Interviewer: The starting design is a 93-residue minibinder against a helix-turn-helix DNA binding domain protein.

Target: MLGAGQGPSFANMSDSIGYVYVQVADKVEADIRAGRLPVGSRLPNERDMGSQYGVAHGTARRAVQELRDRGLVVTLPNKGTFVVEPPKA

Starting binder: MSPKEREDAEEDRQARLLEAIMHSLFLQVRELAEAGEDPRVPLEALLRLMNGIERAFVEAGDEKHLKKHRKIKARYLRMIDEVLAANGLSRNQ

Structure prediction before any mutation:
């Protein structure tokens, strides 16, 4: 397999940045960095986040996973998700 | 491993991560206090995190982890008080 067939697919991957769960995660991150959600705060459960942000429960779950991947929150299963110190930019 | 055993192991892993974060925040408090700088930001973060974790275990009725966490919290409070006092500060400053 040669690299000649790979060029356009790379541009298509960049369009995924607009997904709704990424937008929710970005908003929560902004709130964390602005101090509106201080370190040690507990996030709403995924159902309540869905209501608050106007998104489906599964989208809220994906957003929380994105926040965990960014190192902004830690989840104790069945007990809650907590804001932790944001990594340095 | 059963689903419950897997869930318990994940909870323990996440608790250890939170303890590492608490330790990191304490080190920031100590570093700032020893440098004569204001440690309030990491101090408030550490206190808020410890209290939030405790509240979550209370709400869940998780007596085992609550007891363990309260011992850890007490140790951190003593270390904080010692570091601040050594540098002319207290938690309310």
């Amino acid at each position: 397999m040669l690299g000649a067939g790979q060029g356009p697919s790379f541009a298509n991957m960049s369009d995924s940045i607009g997904y709704v769960y990424v937008q929710v995660a970005d908003k929560v991150e902004a709130d964390i960095r602005a101090g509106r959600l201080p370190v040690g705060s507990r996030l709403p459960n995924e159902r309540d986040m869905g209501s608050q942000y106007g998104v489906a429960h599964g989208t809220a779950r994906r957003a929380v996973q994105e926040l965990r991947d960014r190192g902004l929150v830690v989840t104790l299963p069945n007990k809650g998700t907590f804001v932790v110190e944001p990594p340095k930019a | 491993m059963s689903p419950k055993e897997r869930e318990d192991a994940e909870e323990d892993r996440q608790a250890r991560l939170l303890e590492a974060i608490m330790h990191s925040l304490f080190l920031q408090v100590r570093e700032l206090a020893e440098a004569g700088e204001d440690p309030r930001v990491p101090l408030e973060a550490l206190l808020r995190l410890m209290n939030g974790i405790e509240r979550a275990f209370v709400e869940a009725g998780d007596e085992k982890h609550l007891k363990k966490h309260r011992k850890i919290k007490a140790r951190y409070l003593r270390m904080i008080d010692e570091v601040l006092a050594a540098n002319g500060l207290s938690r309310n400053q």

How does it sit?

Designer: All structures and outcomes here come from computation, not measurement. Two binder helices lie across the target's strands and loops. On helix 1, L17, L18 and I21 cover target V74, L76 and V84. On helix 2, L49 meets target F82, R48 hydrogen-bonds to the backbone of target V39, and E59 pairs with target R42. Binder E11, A56, F57, A60 and D62 surround target K79. This design is our reference until a variant outranks it.

Interviewer: What does the first step, E11R/L25F/A56S, do?

Designer: The predicted effect is negative, and no reliable pose emerges. E11 forms a salt bridge with target K79, which arginine might repel. But L25 grazes target E85 and A56 touches K79, so any of the three changes could contribute.

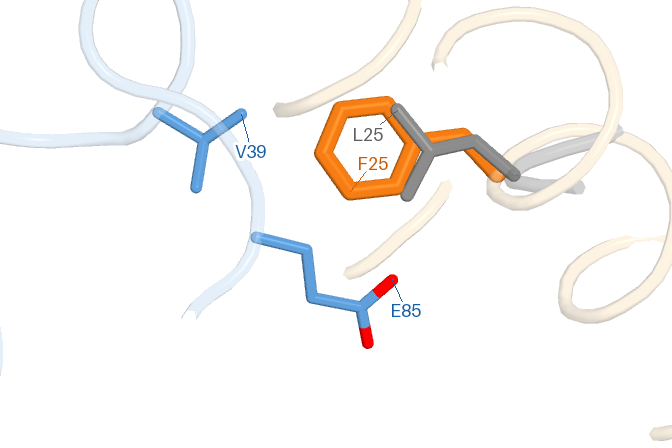
L25F laid onto the earlier pose, with the old side chain gray, the new one orange, and target V39 and E85 blue. In every panel, a dashed line is a polar contact in that particular model; the discussion ignores those that don't recur across predictions.

Interviewer: And E11T/L17V?

Designer: The modelled interaction gets much stronger, and this becomes the reference. T11 only brushes target L76, P77 and K79, while binder E7 takes over the salt bridge to K79. V17 touches target V74 as leucine does. A short, neutral residue at 11 may make room for E7, though the two changes aren't separated.

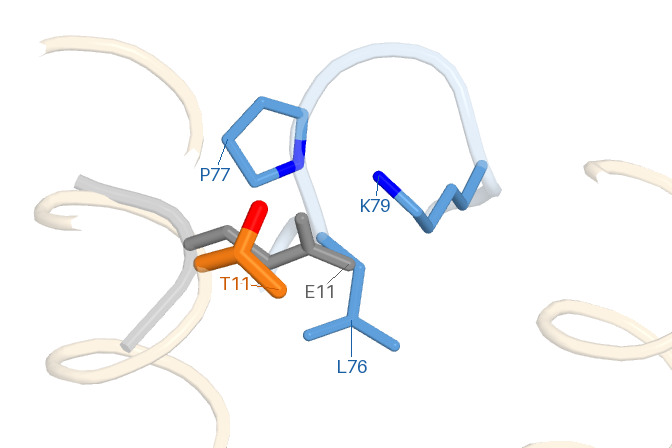
E11T beside target L76, P77 and K79.

Interviewer: What about I21Y/G52W/D62Q?

Designer: The predicted effect is strongly negative, leaving the binder's placement uncertain. I21 rests on target V84 and G52 lies close to target F82, so large rings may crowd both spots. Glutamine at loop position 62 also lacks the charge that pairs with target K79.

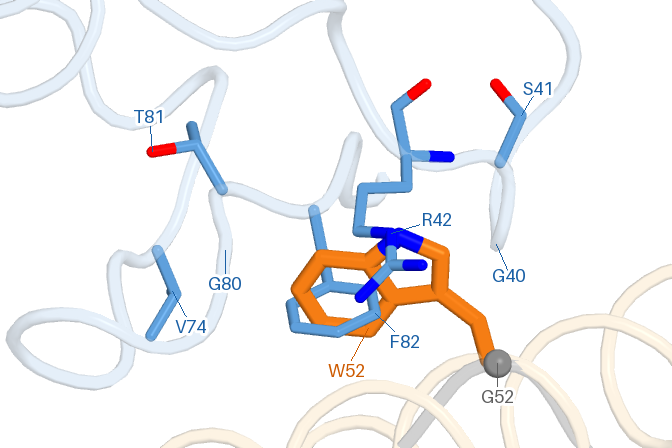
G52W laid onto the earlier pose, near target G40, R42 and F82.

Interviewer: How does E7L/I53V fare?

Designer: The modelled interaction gets weaker. L7 leans on target P77 but cannot make glutamate's hydrogen bond to N78 or its salt bridge to K79. V53, on helix 2, still meets target F82, so the lost polar contacts seem the likelier cause.

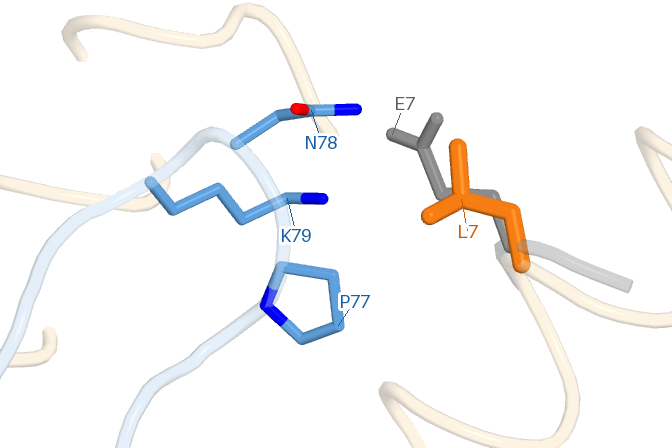
E7L with target P77, N78 and K79.

Interviewer: What happens with A56Y?

Designer: It has a large negative predicted effect. Alanine sits against target K79, while the tyrosine variant has no dependable pose. The ring is probably hard to fit between helix 2 and that target loop.

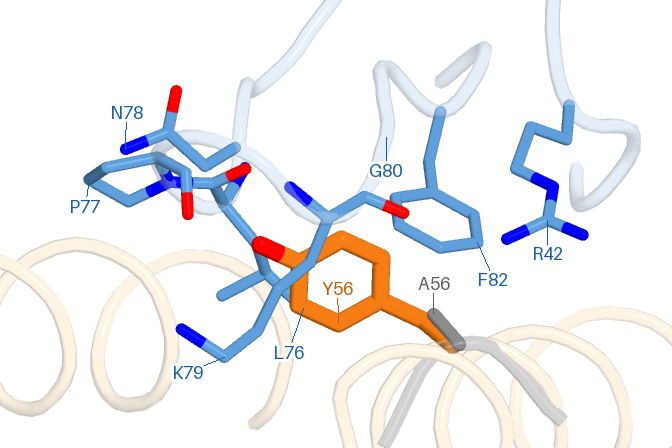
A56Y laid onto the earlier pose, among target R42, L76, K79 and F82.

Interviewer: And A15G/L18T?

Designer: The modelled interaction is far weaker, with no trustworthy placement. L18 spans target V74, L76 and F82, a hydrophobic patch that small, polar threonine would cover poorly. A15 hardly reaches the target, but glycine there could loosen helix 1.

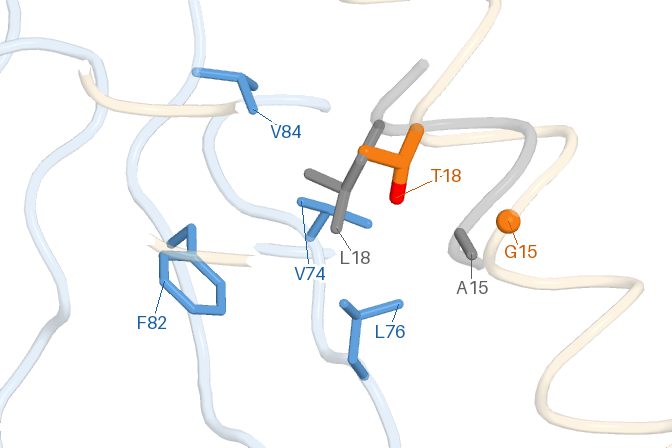
L18T and A15G with target V74, L76, F82 and V84.

Interviewer: What does A56P do?

Designer: Its predicted effect is strongly negative, and the pose is unresolved. Proline lacks the backbone hydrogen a helix needs, so it may distort helix 2 where alanine meets target K79.

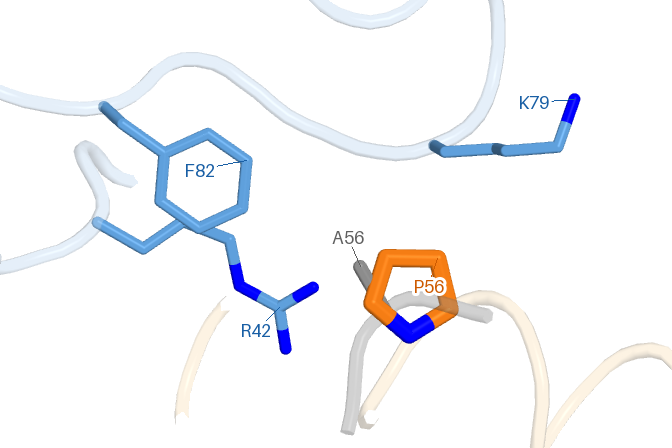
A56P laid onto the earlier pose, near target R42, K79 and F82.

Interviewer: What about L18V/I21M/R48E?

Designer: The modelled interaction gets much weaker, and the new contacts can't be read reliably. L18 and I21 cover the target's hydrophobic patch, while R48 lies along target P38, G40 and S41 and bonds to the V39 backbone. Both areas may suffer.

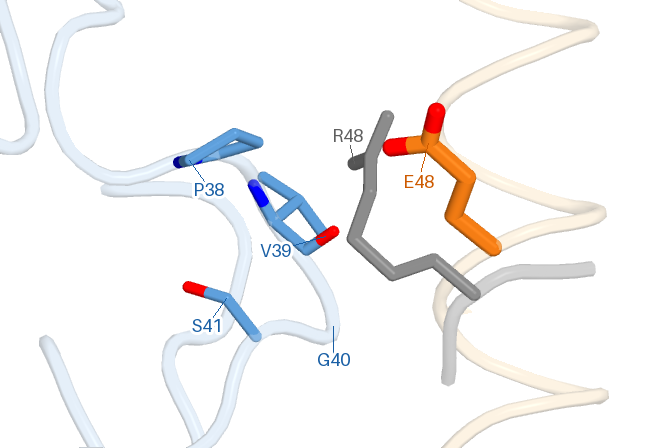
R48E beside target P38, V39, G40 and S41.

Interviewer: And the step A56L/E59R/D62S?

Designer: A large negative effect is predicted, without a settled pose. The changes remove the acids that pair with target R42 and K79, put a positive charge near R42, and add bulk beside K79. Each is a plausible cost.

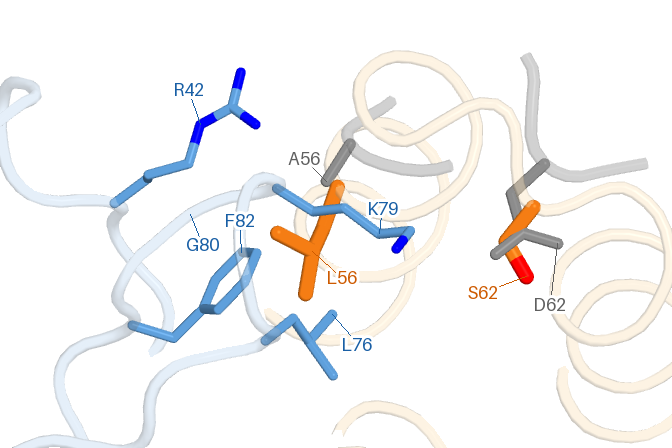
A56L and D62S laid onto the earlier pose, near target R42, K79 and F82.

Interviewer: How does A15E/S24T compare?

Designer: The modelled interaction weakens. Position 15 still skims target L76, and T24 loses serine's faint contact with target E85. Elsewhere, binder Q14 loses target T75 and V17 loses target V74, suggesting that helix 1 shifts.

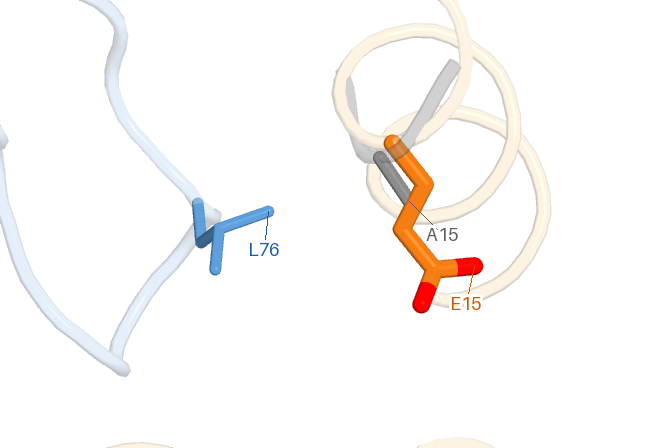
A15E beside target L76.

Interviewer: What comes of E10L/L25R/A56L?

Designer: The predicted effect is strongly negative, with no clear docking position. In the reference, E10 rests on target P77, L25 grazes target V39, and A56 meets target K79. Bulk at 56 is again a suspect, though leucine isn't tested alone.

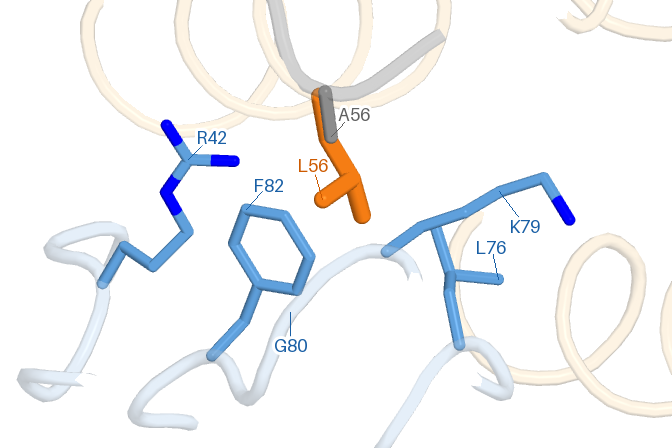
A56L laid onto the earlier pose, among target R42, L76, K79 and F82.

Interviewer: And R55E?

Designer: The predicted effect is positive, and the change joins the reference. This helix 2 position makes only glancing contact with target R42 before and after. Replacing a like charge with an opposite one probably helps at a distance, since no new salt bridge appears.

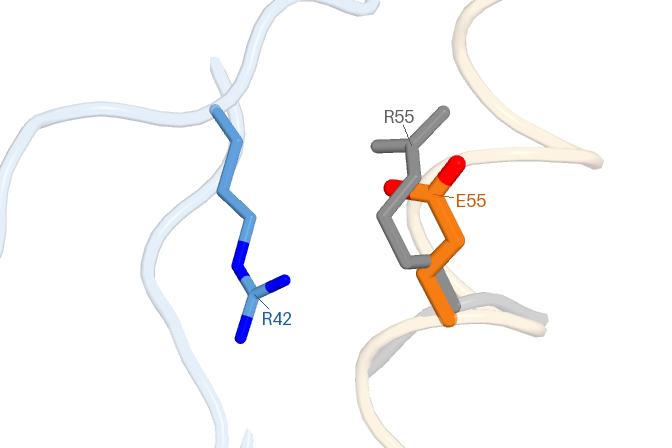
R55E beside target R42.

Interviewer: What does T11M do?

Designer: The modelled interaction gets weaker. Methionine settles against target L76, P77 and K79, which threonine only brushes. However, binder E7 loses its salt bridge to K79 and Q14 loses target T75. The added packing apparently displaces more useful contacts.

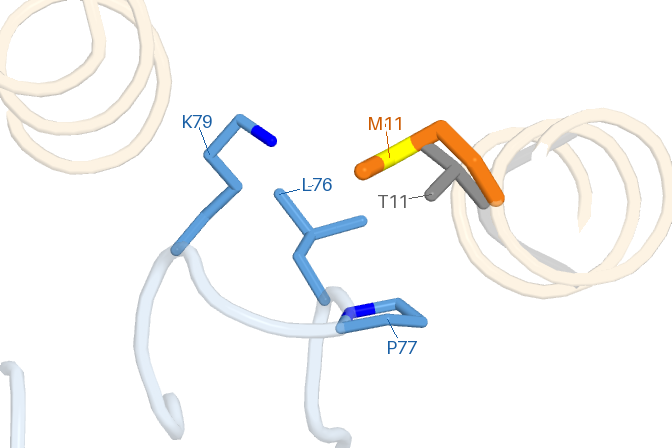
T11M with target L76, P77 and K79.

Interviewer: What about I21A/D38N/I72T?

Designer: The modelled interaction strengthens, and all three changes carry forward. A21 keeps the contact with target V84, and binder S24 gains a hydrogen bond to target E85, perhaps because alanine lets the helix sit closer. Binder positions 38, in a loop, and 72, on helix 3, have no lasting target contact either way, but indirect contributions remain possible.

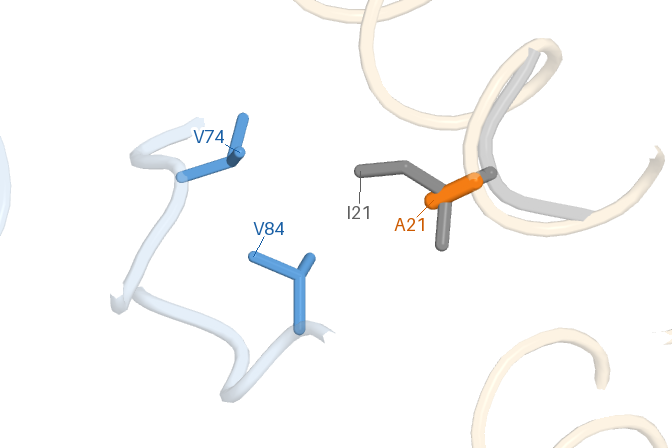
I21A with target V74 and V84.

Interviewer: And T11E/I53V/R75E?

Designer: The predicted effect is large and negative. E11 rests on target P77, while binder E10 loses that contact and E7 loses its bonds to target N78 and K79. V53 adds target L76 to its F82 contact, and Q14 gains a bond to the target T75 backbone, apparently without compensating. Binder position 75 stays off the interface. Disruption around position 11 would fit the earlier steps.

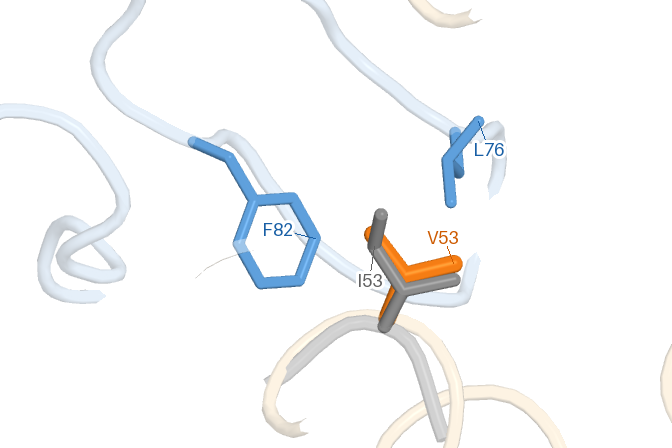
I53V with target L76 and F82.

Interviewer: How does A56Y fare on this reference?

Designer: The modelled interaction gets weaker. Alanine touches target K79 and F82, whereas tyrosine reaches R42, L76, P77, G80 and F82 and bonds to the P77 backbone. Meanwhile binder E7 loses its salt bridge to K79, and binder F57 and A60 lose their packing against it. Enclosing that lysine seems to matter more than touching extra residues.

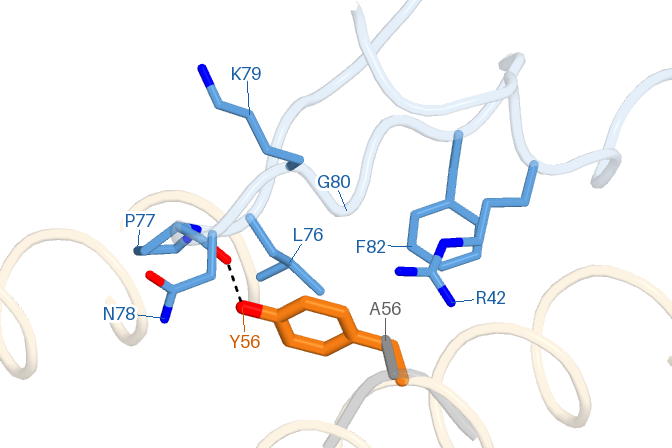
A56Y among target R42, L76, P77, K79 and F82.

Interviewer: What happens with L18Y?

Designer: The predicted effect is strongly negative. Tyrosine keeps target V74 and L76 but loses F82. Binder L49 also leaves F82, and L25 leaves target V39. Although Q14 gains a bond to the target T75 backbone and I53 reaches target L76, the ring seems to disturb the central packing.

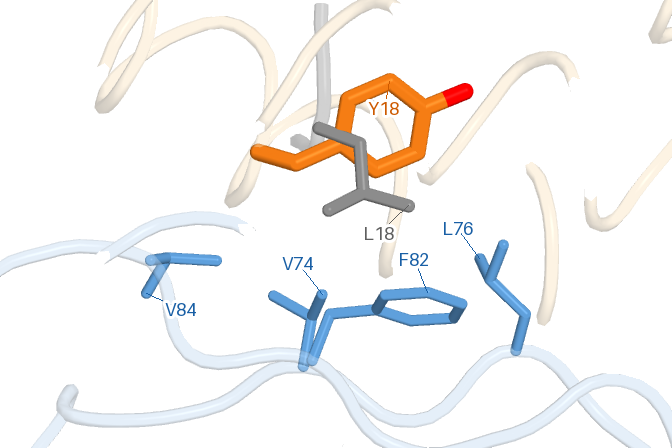
L18Y with target V74, L76, F82 and V84.

Interviewer: And E10D/A15Y?

Designer: The modelled interaction is about the same, so the reference stays. The shorter D10 scarcely reaches target P77, Y15 only skims target L76 as alanine does, and binder E7 adds packing against target N78.

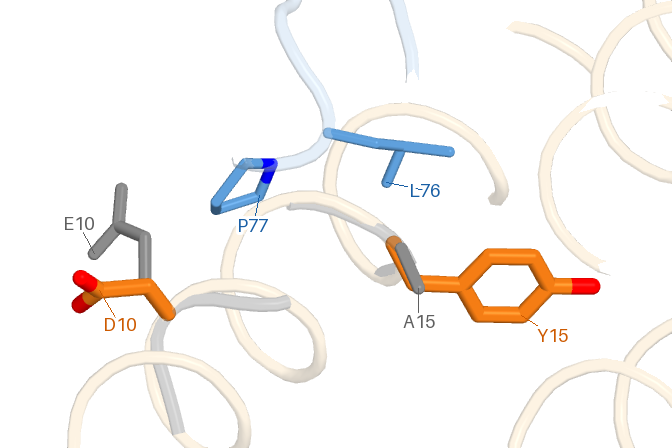
E10D and A15Y beside target L76 and P77.

Interviewer: What does S24A do?

Designer: The predicted effect is roughly neutral, and the reference keeps serine. Alanine gives up the hydrogen bond to target E85, which suggests that bond is worth little and is unlikely to explain the gain from I21A/D38N/I72T.

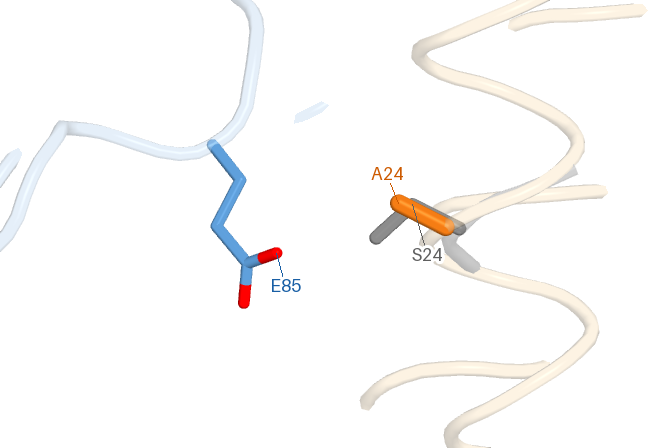
S24A beside target E85.

Interviewer: Which design ranks highest overall?

Designer: The one carrying E11T/L17V/I21A/D38N/R55E/I72T. Its modelled interaction is much stronger than the starting design's, and its interface is predicted with confidence.

Final binder: MSPKEREDAETDRQARVLEAAMHSLFLQVRELAEAGENPRVPLEALLRLMNGIEEAFVEAGDEKHLKKHRKTKARYLRMIDEVLAANGLSRNQ

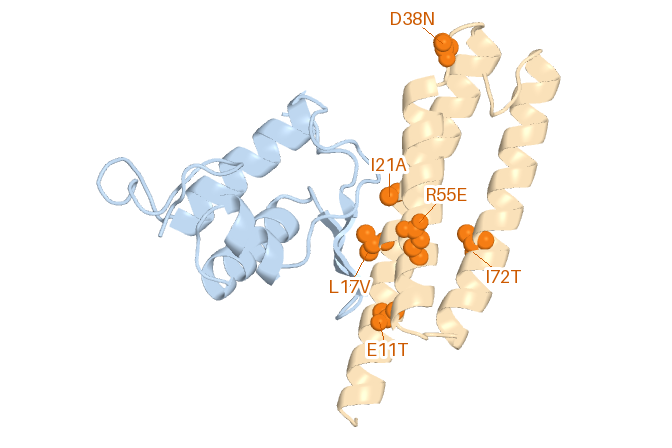
The whole final complex, with the target pale blue, the binder pale orange, and side chains that differ from the start as orange spheres.

Interviewer: What does this target want from a binder?

Designer: The predictions favor a closely fitted hydrophobic centre, with binder L18, L49, I53 and F57 over target V74, L76 and F82. Leucine outranks every alternative tried at 18, while smaller V17 and A21 suffice alongside it.

They also favor enclosing target K79, with acids at binder 7 and 62 and packing from A56, F57 and A60. Short, neutral threonine at 11 appears to preserve that arrangement. Near target R42, they favor glutamates at 55 and 59. Binder R48 holds the target V39 backbone and Q28 bonds to target E85, though neither is tested alone.

They argue against bulk or proline at 56, tyrosine at 18, longer side chains at 11, and removing the acids that face the target's positive charges. Extra contacts bring no predicted gain here when they cost the hold on target K79 or F82.